# Mutating a minibinder against NusG

Our target is the transcription termination/antitermination protein NusG from Coriobacteriia.

Target sequence: MWYVAQVQAGRESSTLEMCRRLVPPSVMEDCFMPEYEVMWKIRGEWRLVKRLLFPGYLFFVADDPEALHRELSKVPLPIRLLGNEENSFFPLTGKERDWFLSFMDGSHTVRMSEGVITGDKITVTRGPLMGFEGDIRKIDRHKRRAYLDVSLFGRTVPASVGLEIVRKSA

Starting binder: MLFYLKNNYEQIQEKFKDYPPYLPILILFLEAFDQALEENDFEEVEETKKDFEEVMKVSPDKEKAEKFLKKAIQVFDEMIEIYKKQ

The predicted pose of the binder on its target:
């Protein structure tokens, strides 16, 4: 199961390192912070950088959320494992997890996709967005971004990923 | 780089504690906005705020997204005012 914890925004990497040191592998199979490739304007120049896909959150692969919560409470940094009153801790759904597994590489990074536009239709020719064209709600060609609706924490919310349109024709 | 946000991530996170799934997309836009303000790139400042509004308008949960958007716009406007006084 994949569980999500809220951590201090801006301190995700150091919190992740601390979790890897202090949480036993028997409790936590993996922990990570999803990233994506994106164009970022720095001093007037667009550069390809990696950014956090979900700032303020860490992801945990575990079988026992109560044991995970107990071990995370021992980490001397703020970590709040997400849940609700009906379930103590709320895992990602199978659909949500499968979405991440289809988009991320082995480093938990969503790479830039490439596509072409013909008239009003987008075809993704390379990258993680292949086959997900219908989920794209907005494309910003200048910034090389696509905005999609994703299911996250049981809600549908917008997310941003990289998309370069290499050809547009009428 | 990110002069406002590096000192205010915690305040933003607390302000939006009732909107956990929306916080990531907001932080993404605020970081771009902070960078544009720092560089006095006011065309990018305007475009970034407009793009955020457009992204939030297409959200399927319109009621929650609209409440979040109104609250988030206050942060964009506050950042503009802070940078104007520098």
């Amino acid at each position: 199961m994949w569980y999500v914890a809220q951590v201090q925004a801006g301190r995700e990497s150091s919190t992740l390192e601390m979790c890897r040191r202090l949480v036993p592998p028997s409790v936590m199979e993996d922990c990570f912070m999803p990233e994506y490739e994106v164009m970022w304007k720095i001093r007037g120049e667009w550069r390809l950088v990696k950014r956090l896909l979900f700032p303020g959150y860490l992801f945990f692969v575990a079988d026992d959320p109560e044991a995970l919560h107990r071990e995370l409470s021992k980490v001397p940094l703020p970590i709040r494992l997400l849940g609700n009153e009906e379930n103590s801790f709320f895992p990602l759904t199978g659909k949500e997890r499968d979405w991440f597994l289809s988009f991320m590489d082995g480093s938990h990074t969503v790479r830039m996709s490439e596509g072409v536009i013909t008239g009003d239709k987008i075809t993704v020719t390379r990258g993680p967005l292949m086959g997900f064209e219908g989920d794209i709600r907005k494309i910003d060609r200048h910034k090389r971004r696509a905005y999609l609706d994703v299911s996250l924490f049981g809600r549908t919310v917008p997310a941003s990923v990289g998309l370069e349109i290499v050809r547009k024709s009428a | 780089m990110l002069f406002y946000l590096k000192n205010n991530y915690e305040q933003i996170q607390e302000k939006f504690k009732d909107y956990p799934p929306y916080l990531p997309i907001l932080i993404l836009f605020l970081e771009a906005f902070d960078q544009a303000l720092e560089e006095n790139d006011f065309e990018e400042v305007e475009e970034t705020k407009k793009d955020f509004e457009e992204v939030m308008k297409v959200s399927p949960d319109k009621e929650k997204a609209e409440k979040f958007l109104k609250k988030a716009i206050q942060v964009f406007d506050e950042m503009i005012e802070i940078y104007k006084k520098q």

Every structure and outcome here is computed rather than measured, with each effect judged by comparing predicted interfaces.

## Round 1: P20E and E39D

The starting binder is our first template, the design to beat. In its second helix, the backbone of P20 hydrogen-bonds to target Y57, while E39 touches target I42 and R43.

P20E with E39D on the target: probable improvement, so both enter the template. E20 still bonds to target Y57 and adds salt bridges to target R80 and R155, while D39 keeps the R43 contact. The new charge pairs may explain the gain, though neither mutation is tested alone.

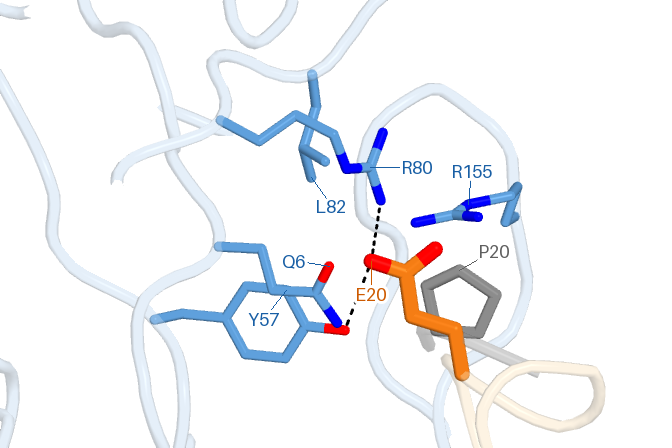
P20E beside target Y57, R80 and R155, with the old side chain gray, the new one orange and target residues blue. Each close-up shows one of several predicted models, with close polar atoms joined by dashes; some don't hold up in repeat predictions, and the text doesn't count them.

## Round 2: P21Y, D41Y and E47M

Binder P21 grazes the target from R155 to P158, loop residue D41 pairs with target K41, and E47 in helix 3 rests against target K143.

This trio likely disfavors complex formation, and strongly. No reliable pose emerges, so we have no new contacts to read. A tyrosine may be too bulky at position 21, but any of the three could be responsible.

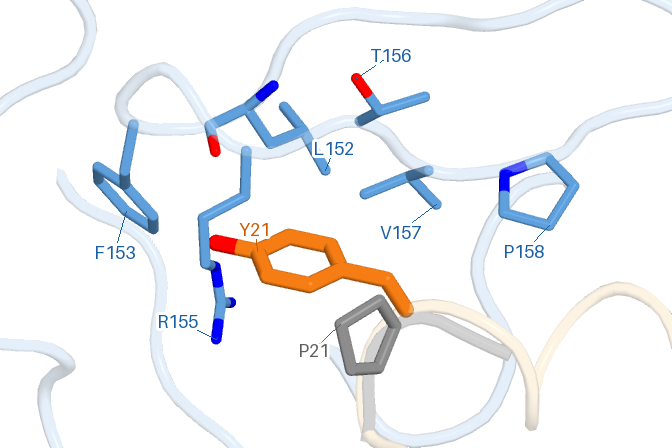
P21Y laid onto the template's pose, near target F153, R155 and V157.

## Round 3: E31F and D51Y

Binder E31 lies against target W40 and forms a salt bridge with R51. Binder D51 pairs with target K143, close to the target's acidic D140.

For this variant, the predicted binding affinity declines sharply. The binder cannot be placed with confidence. Both mutations remove an acid that faces a basic residue, which is a plausible cause.

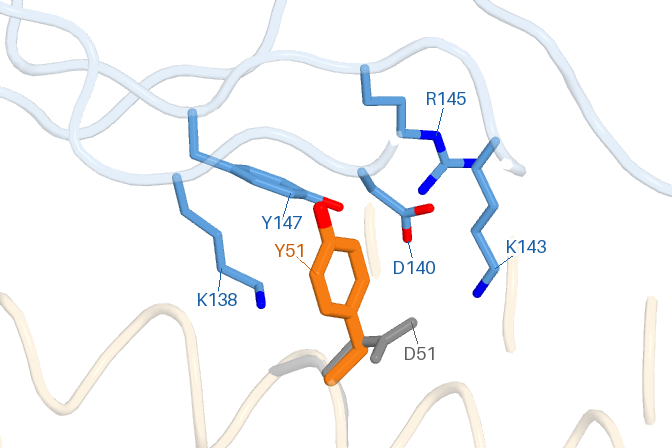
D51Y laid onto the template's pose, near target D140, K143 and Y147.

## Round 4: E47K, V55L and S59A

On helix 3, binder E47 touches target K143 and V55 touches target Y147. In the following loop, S59 just brushes target R137.

Our predicted call on these three: worse. The binder adopts a different pose, with K47 pairing with target D149, L55 meeting target V157 and A59 skimming target G83. Perhaps a lysine beside the target's K143 discourages the original arrangement.

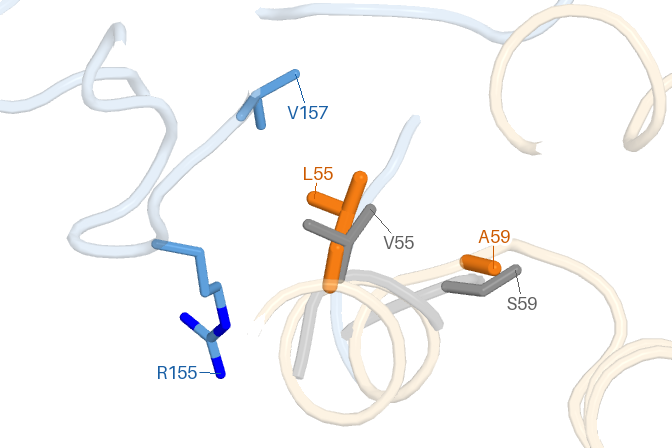
V55L and S59A near target R155 and V157, with the old binder laid onto the new pose.

## Round 5: Q13R and D51Y

Q13, in the binder's first helix, hydrogen-bonds to the target backbone at V7 and A9. Binder D51 has its salt bridge to target K143.

Predicted binding by this variant trails far behind the template's, and no dependable pose appears. D51Y is shared with round 3, which casts suspicion on the tyrosine, although arginine may also suit those backbone bonds poorly.

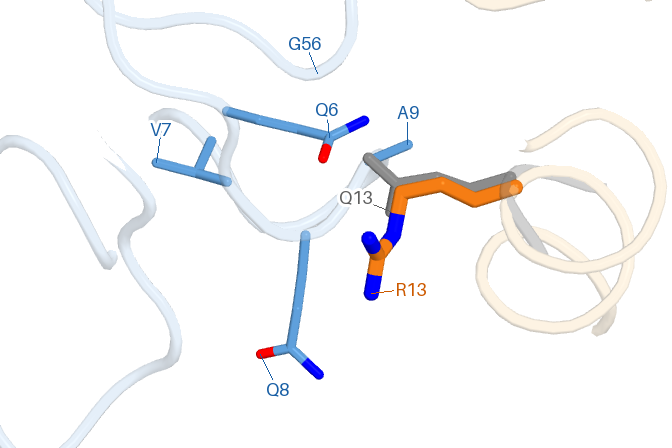
Q13R laid onto the template's pose, near target V7, Q8 and A9.

## Round 6: Y9N and I25F

Binder Y9 covers target A9 and G10, while I25 in helix 2 nestles against target Y147, P158 and A159.

Y9N with I25F on the target: probable impairment. F25 keeps the same neighbors, and N9 bonds to the backbone of target A9. However, binder Q13 loses its own bond there, and binder E10 loses one to target Q8. A loosened first helix may be the cost.

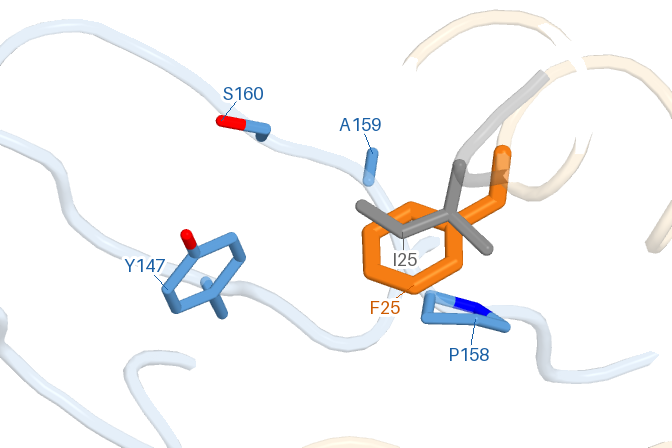
I25F beside target Y147, P158 and A159.

## Round 7: E10G, I27F and A32E

Binder E10 hydrogen-bonds to target Q8. Along helix 2, I27 touches target P55 and A32 touches target W40.

This set likely favors complex formation, and we carry all three forward. E32 stays against target W40 and gains salt bridges to K143 and R145. F27 spans target P55 and A9, while G10 has no lasting contact. An acid suits that basic patch and a ring offers more packing surface, so either or both may help.

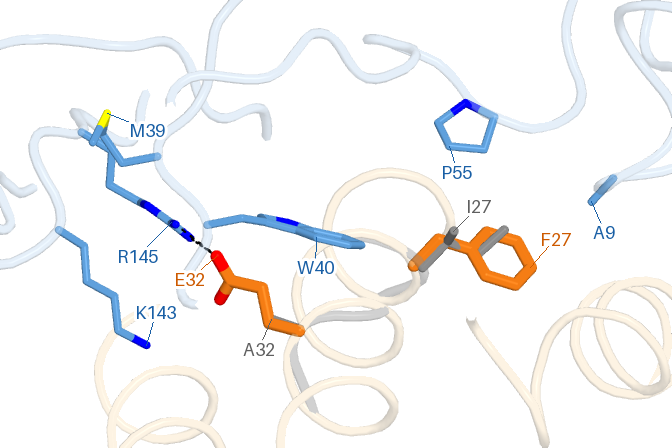
A32E and I27F with target A9, W40, P55, K143 and R145.

## Round 8: F29I and E31R

In the middle of helix 2, binder F29 leans on target Y147, and E31 meets target W40 and R51.

For this variant, the modelled affinity declines steeply. I29 hardly reaches the tyrosine, and R31 puts a positive charge beside target R51. Lost aromatic packing and an attraction turned to repulsion probably both count.

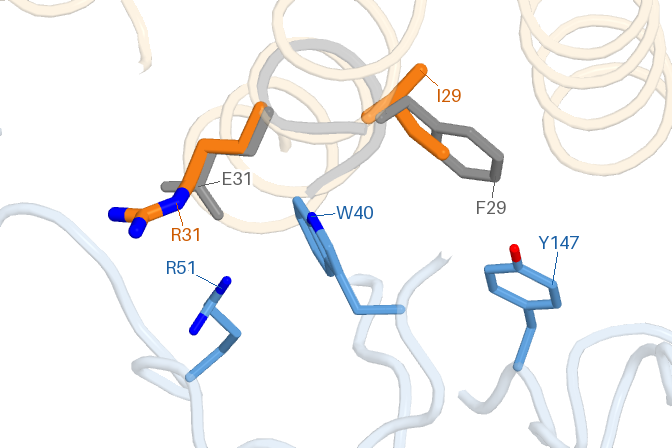
E31R and F29I with target W40, R51 and Y147.

## Round 9: E31K and T48Y

Again we start from binder E31 paired with target R51. T48, on helix 3, only skims target K143.

The computed call on this pair: much worse. K31 faces the like-charged arginine. Y48 presses on target K143, which loses its salt bridge to binder E32. Every replacement of E31 so far accompanies a large drop, suggesting that its charge matters, though it never changes alone.

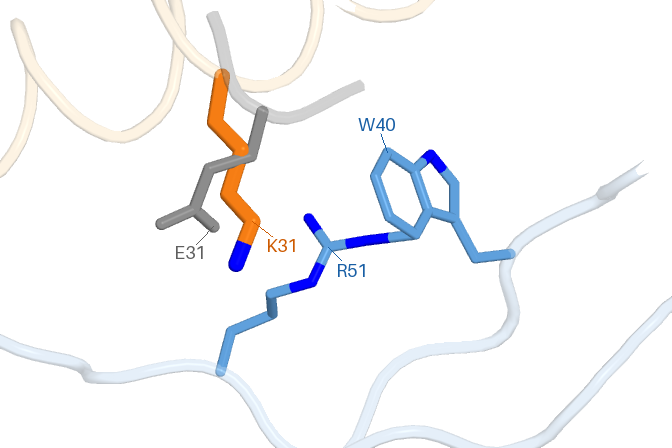
E31K beside target W40 and R51.

## Round 10: E44Q and D51E

Both of these acids on binder helix 3 form salt bridges with target K143.

Predicted binding by this variant resembles that of the template, which we keep. Q44 gives up its bridge, while E51 retains its own and adds a hydrogen bond to target Y147. Loss and gain may simply cancel.

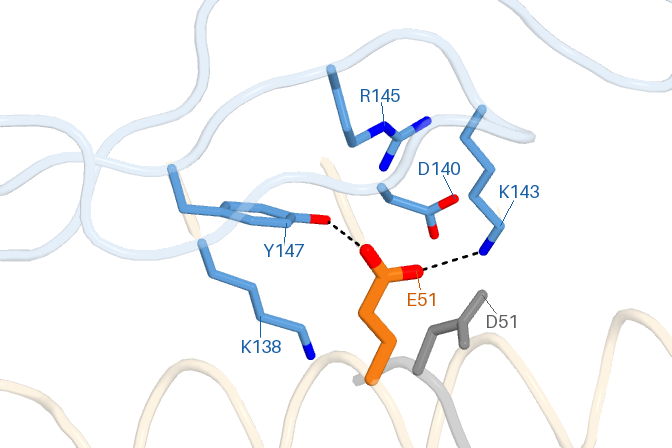
D51E among target D140, K143 and Y147.

## Round 11: E20V and V58I

Binder E20 hydrogen-bonds to target Q6 and Y57 and pairs with R80 and R155. Binder V58, late in helix 3, has only a glancing contact with target R137.

E20V with V58I on the target: probable improvement, and this becomes the template. V20 settles against target Y57 and F153, while I58 remains peripheral. Binder Y9 also gains contacts with target R51 and P55. Notice that we give up the salt bridges from round 1: compact nonpolar packing may be worth more here than charge pairs that compete with water.

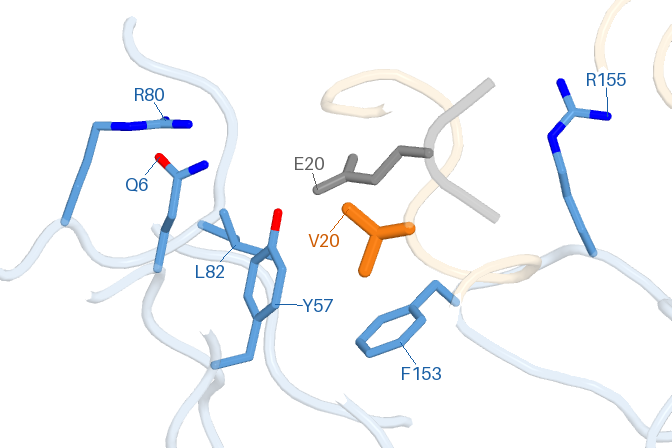
E20V among target Y57, R80, F153 and R155.

## Round 12: D41E and E54Q

Binder D41 pairs with target K41, and binder E54 with target K138.

These mutations likely leave complex formation about unchanged, so the template stands. E41 now bonds to the backbone of target G44, and Q54 hydrogen-bonds to target K138. Neither salt bridge seems essential when a hydrogen bond takes its place.

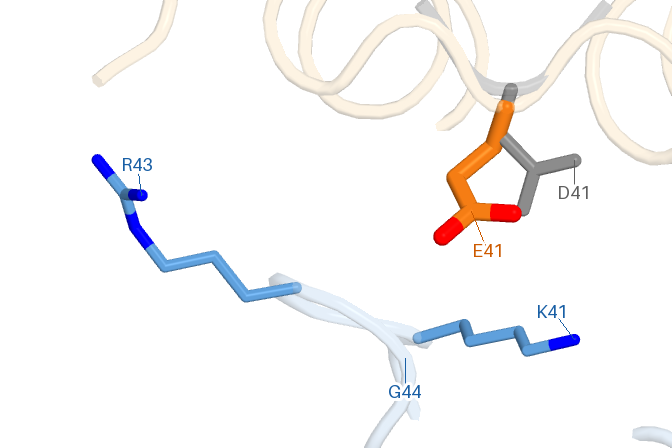
D41E near target K41, R43 and G44.

## Round 13: V20M, P21V and Y22I

We return to the start of helix 2. Binder V20 touches target Y57 and F153, P21 tucks against target L152, F153, R155 and V157, and Y22 also meets target V157.

For this variant, the expected affinity declines. M20 shifts its packing to target Q6, V21 loses target L152 and F153, and I22 merely grazes target P158. This hydrophobic patch appears to care about shape as well as greasiness.

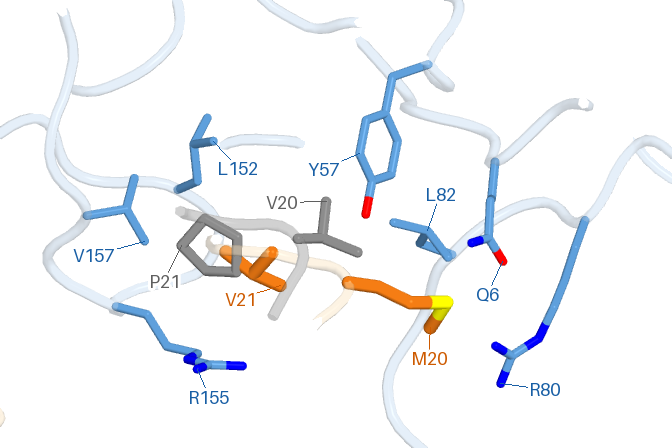
P21V and V20M with target Q6, Y57, L152, R155 and V157.

## Round 14: F29S and D61P

Binder F29 rests on target Y147, and D61, in the loop after helix 3, pairs with target R155.

Our predicted call here: much worse. Neither new residue holds a contact, and binder Y9 lets go of target R51 and P55. Together with round 8, this points toward the ring at position 29, although proline could also distort the loop.

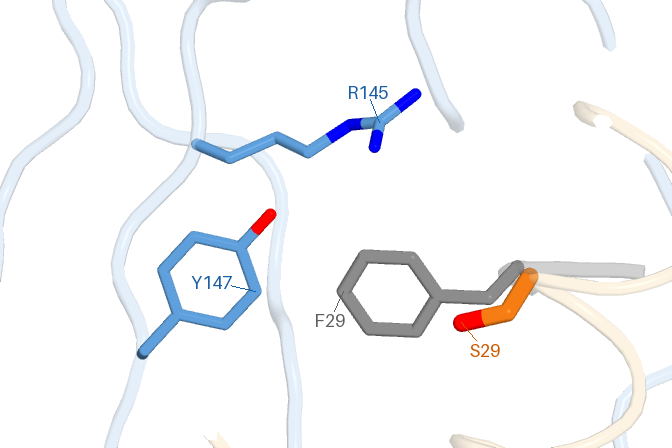
F29S near target R145 and Y147.

## Round 15: P21D, D39E and D51E

Binder P21 sits in its largely hydrophobic patch, D39 bonds to the backbone of target R43, and D51 pairs with target K143.

Modelled binding by this variant trails that of the template. D21 gains a salt bridge to target R155 but loses L152 and F153, and binder D61 loses its bridge to that same arginine. E39 and E51 preserve their predecessors' polar bonds, so lost packing at position 21 is the likeliest cause.

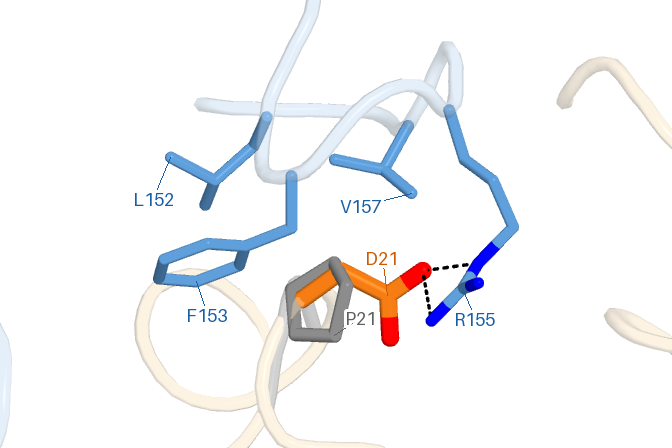
P21D beside target L152, F153, R155 and V157.

## Round 16: E54P and D61N

Binder E54 and D61 form salt bridges with target K138 and R155, respectively.

E54P with D61N on the target: probable wash, and the template stays. Both bridges disappear as packing shifts around helix 2. These charges look dispensable, which strengthens the case against F29S in round 14.

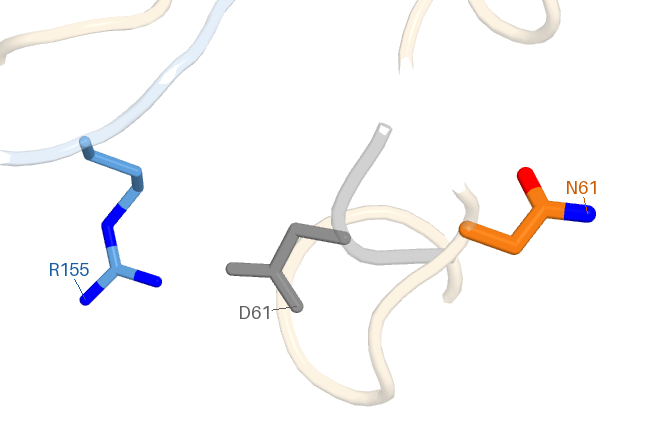
D61N near target R155.

## What this target wants

The best design is the template from round 11. It carries E10G, P20V, I27F, A32E, E39D and V58I, and is predicted to bind far better than the start, with a confidently modelled interface.

Final binder: MLFYLKNNYGQIQEKFKDYVPYLPILFLFLEEFDQALEDNDFEEVEETKKDFEEVMKISPDKEKAEKFLKKAIQVFDEMIEIYKKQ

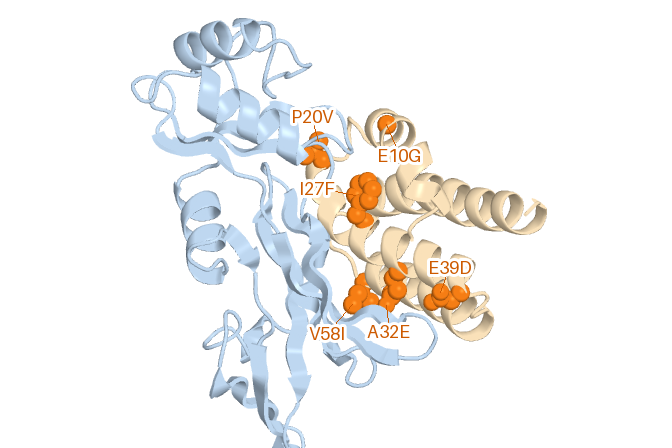
The whole final complex, with the target pale blue, the binder pale orange and side chains that differ from the start as orange spheres.

Because the mutations come in groups, preferences at single positions are inferences. The predictions favor an interface carried by binder helix 2. It begins with compact nonpolar residues, V20 and P21, against target Y57, L152 and F153. Aromatic rings follow, with F27 on target P55 and F29 on target Y147. Then come acids, with E31 facing target R51 and E32 facing target K143 and R145.

On either side, the predictions favor keeping binder Y9 and Q13 against the target loop around A9, and an acid at binder position 51 near target K143. The salt bridges from binder positions 41, 44, 54 and 61 look negotiable. The binder changes to avoid are a positive charge at 31, loss of the ring at 29, tyrosine at 51 and replacement of the proline at 21.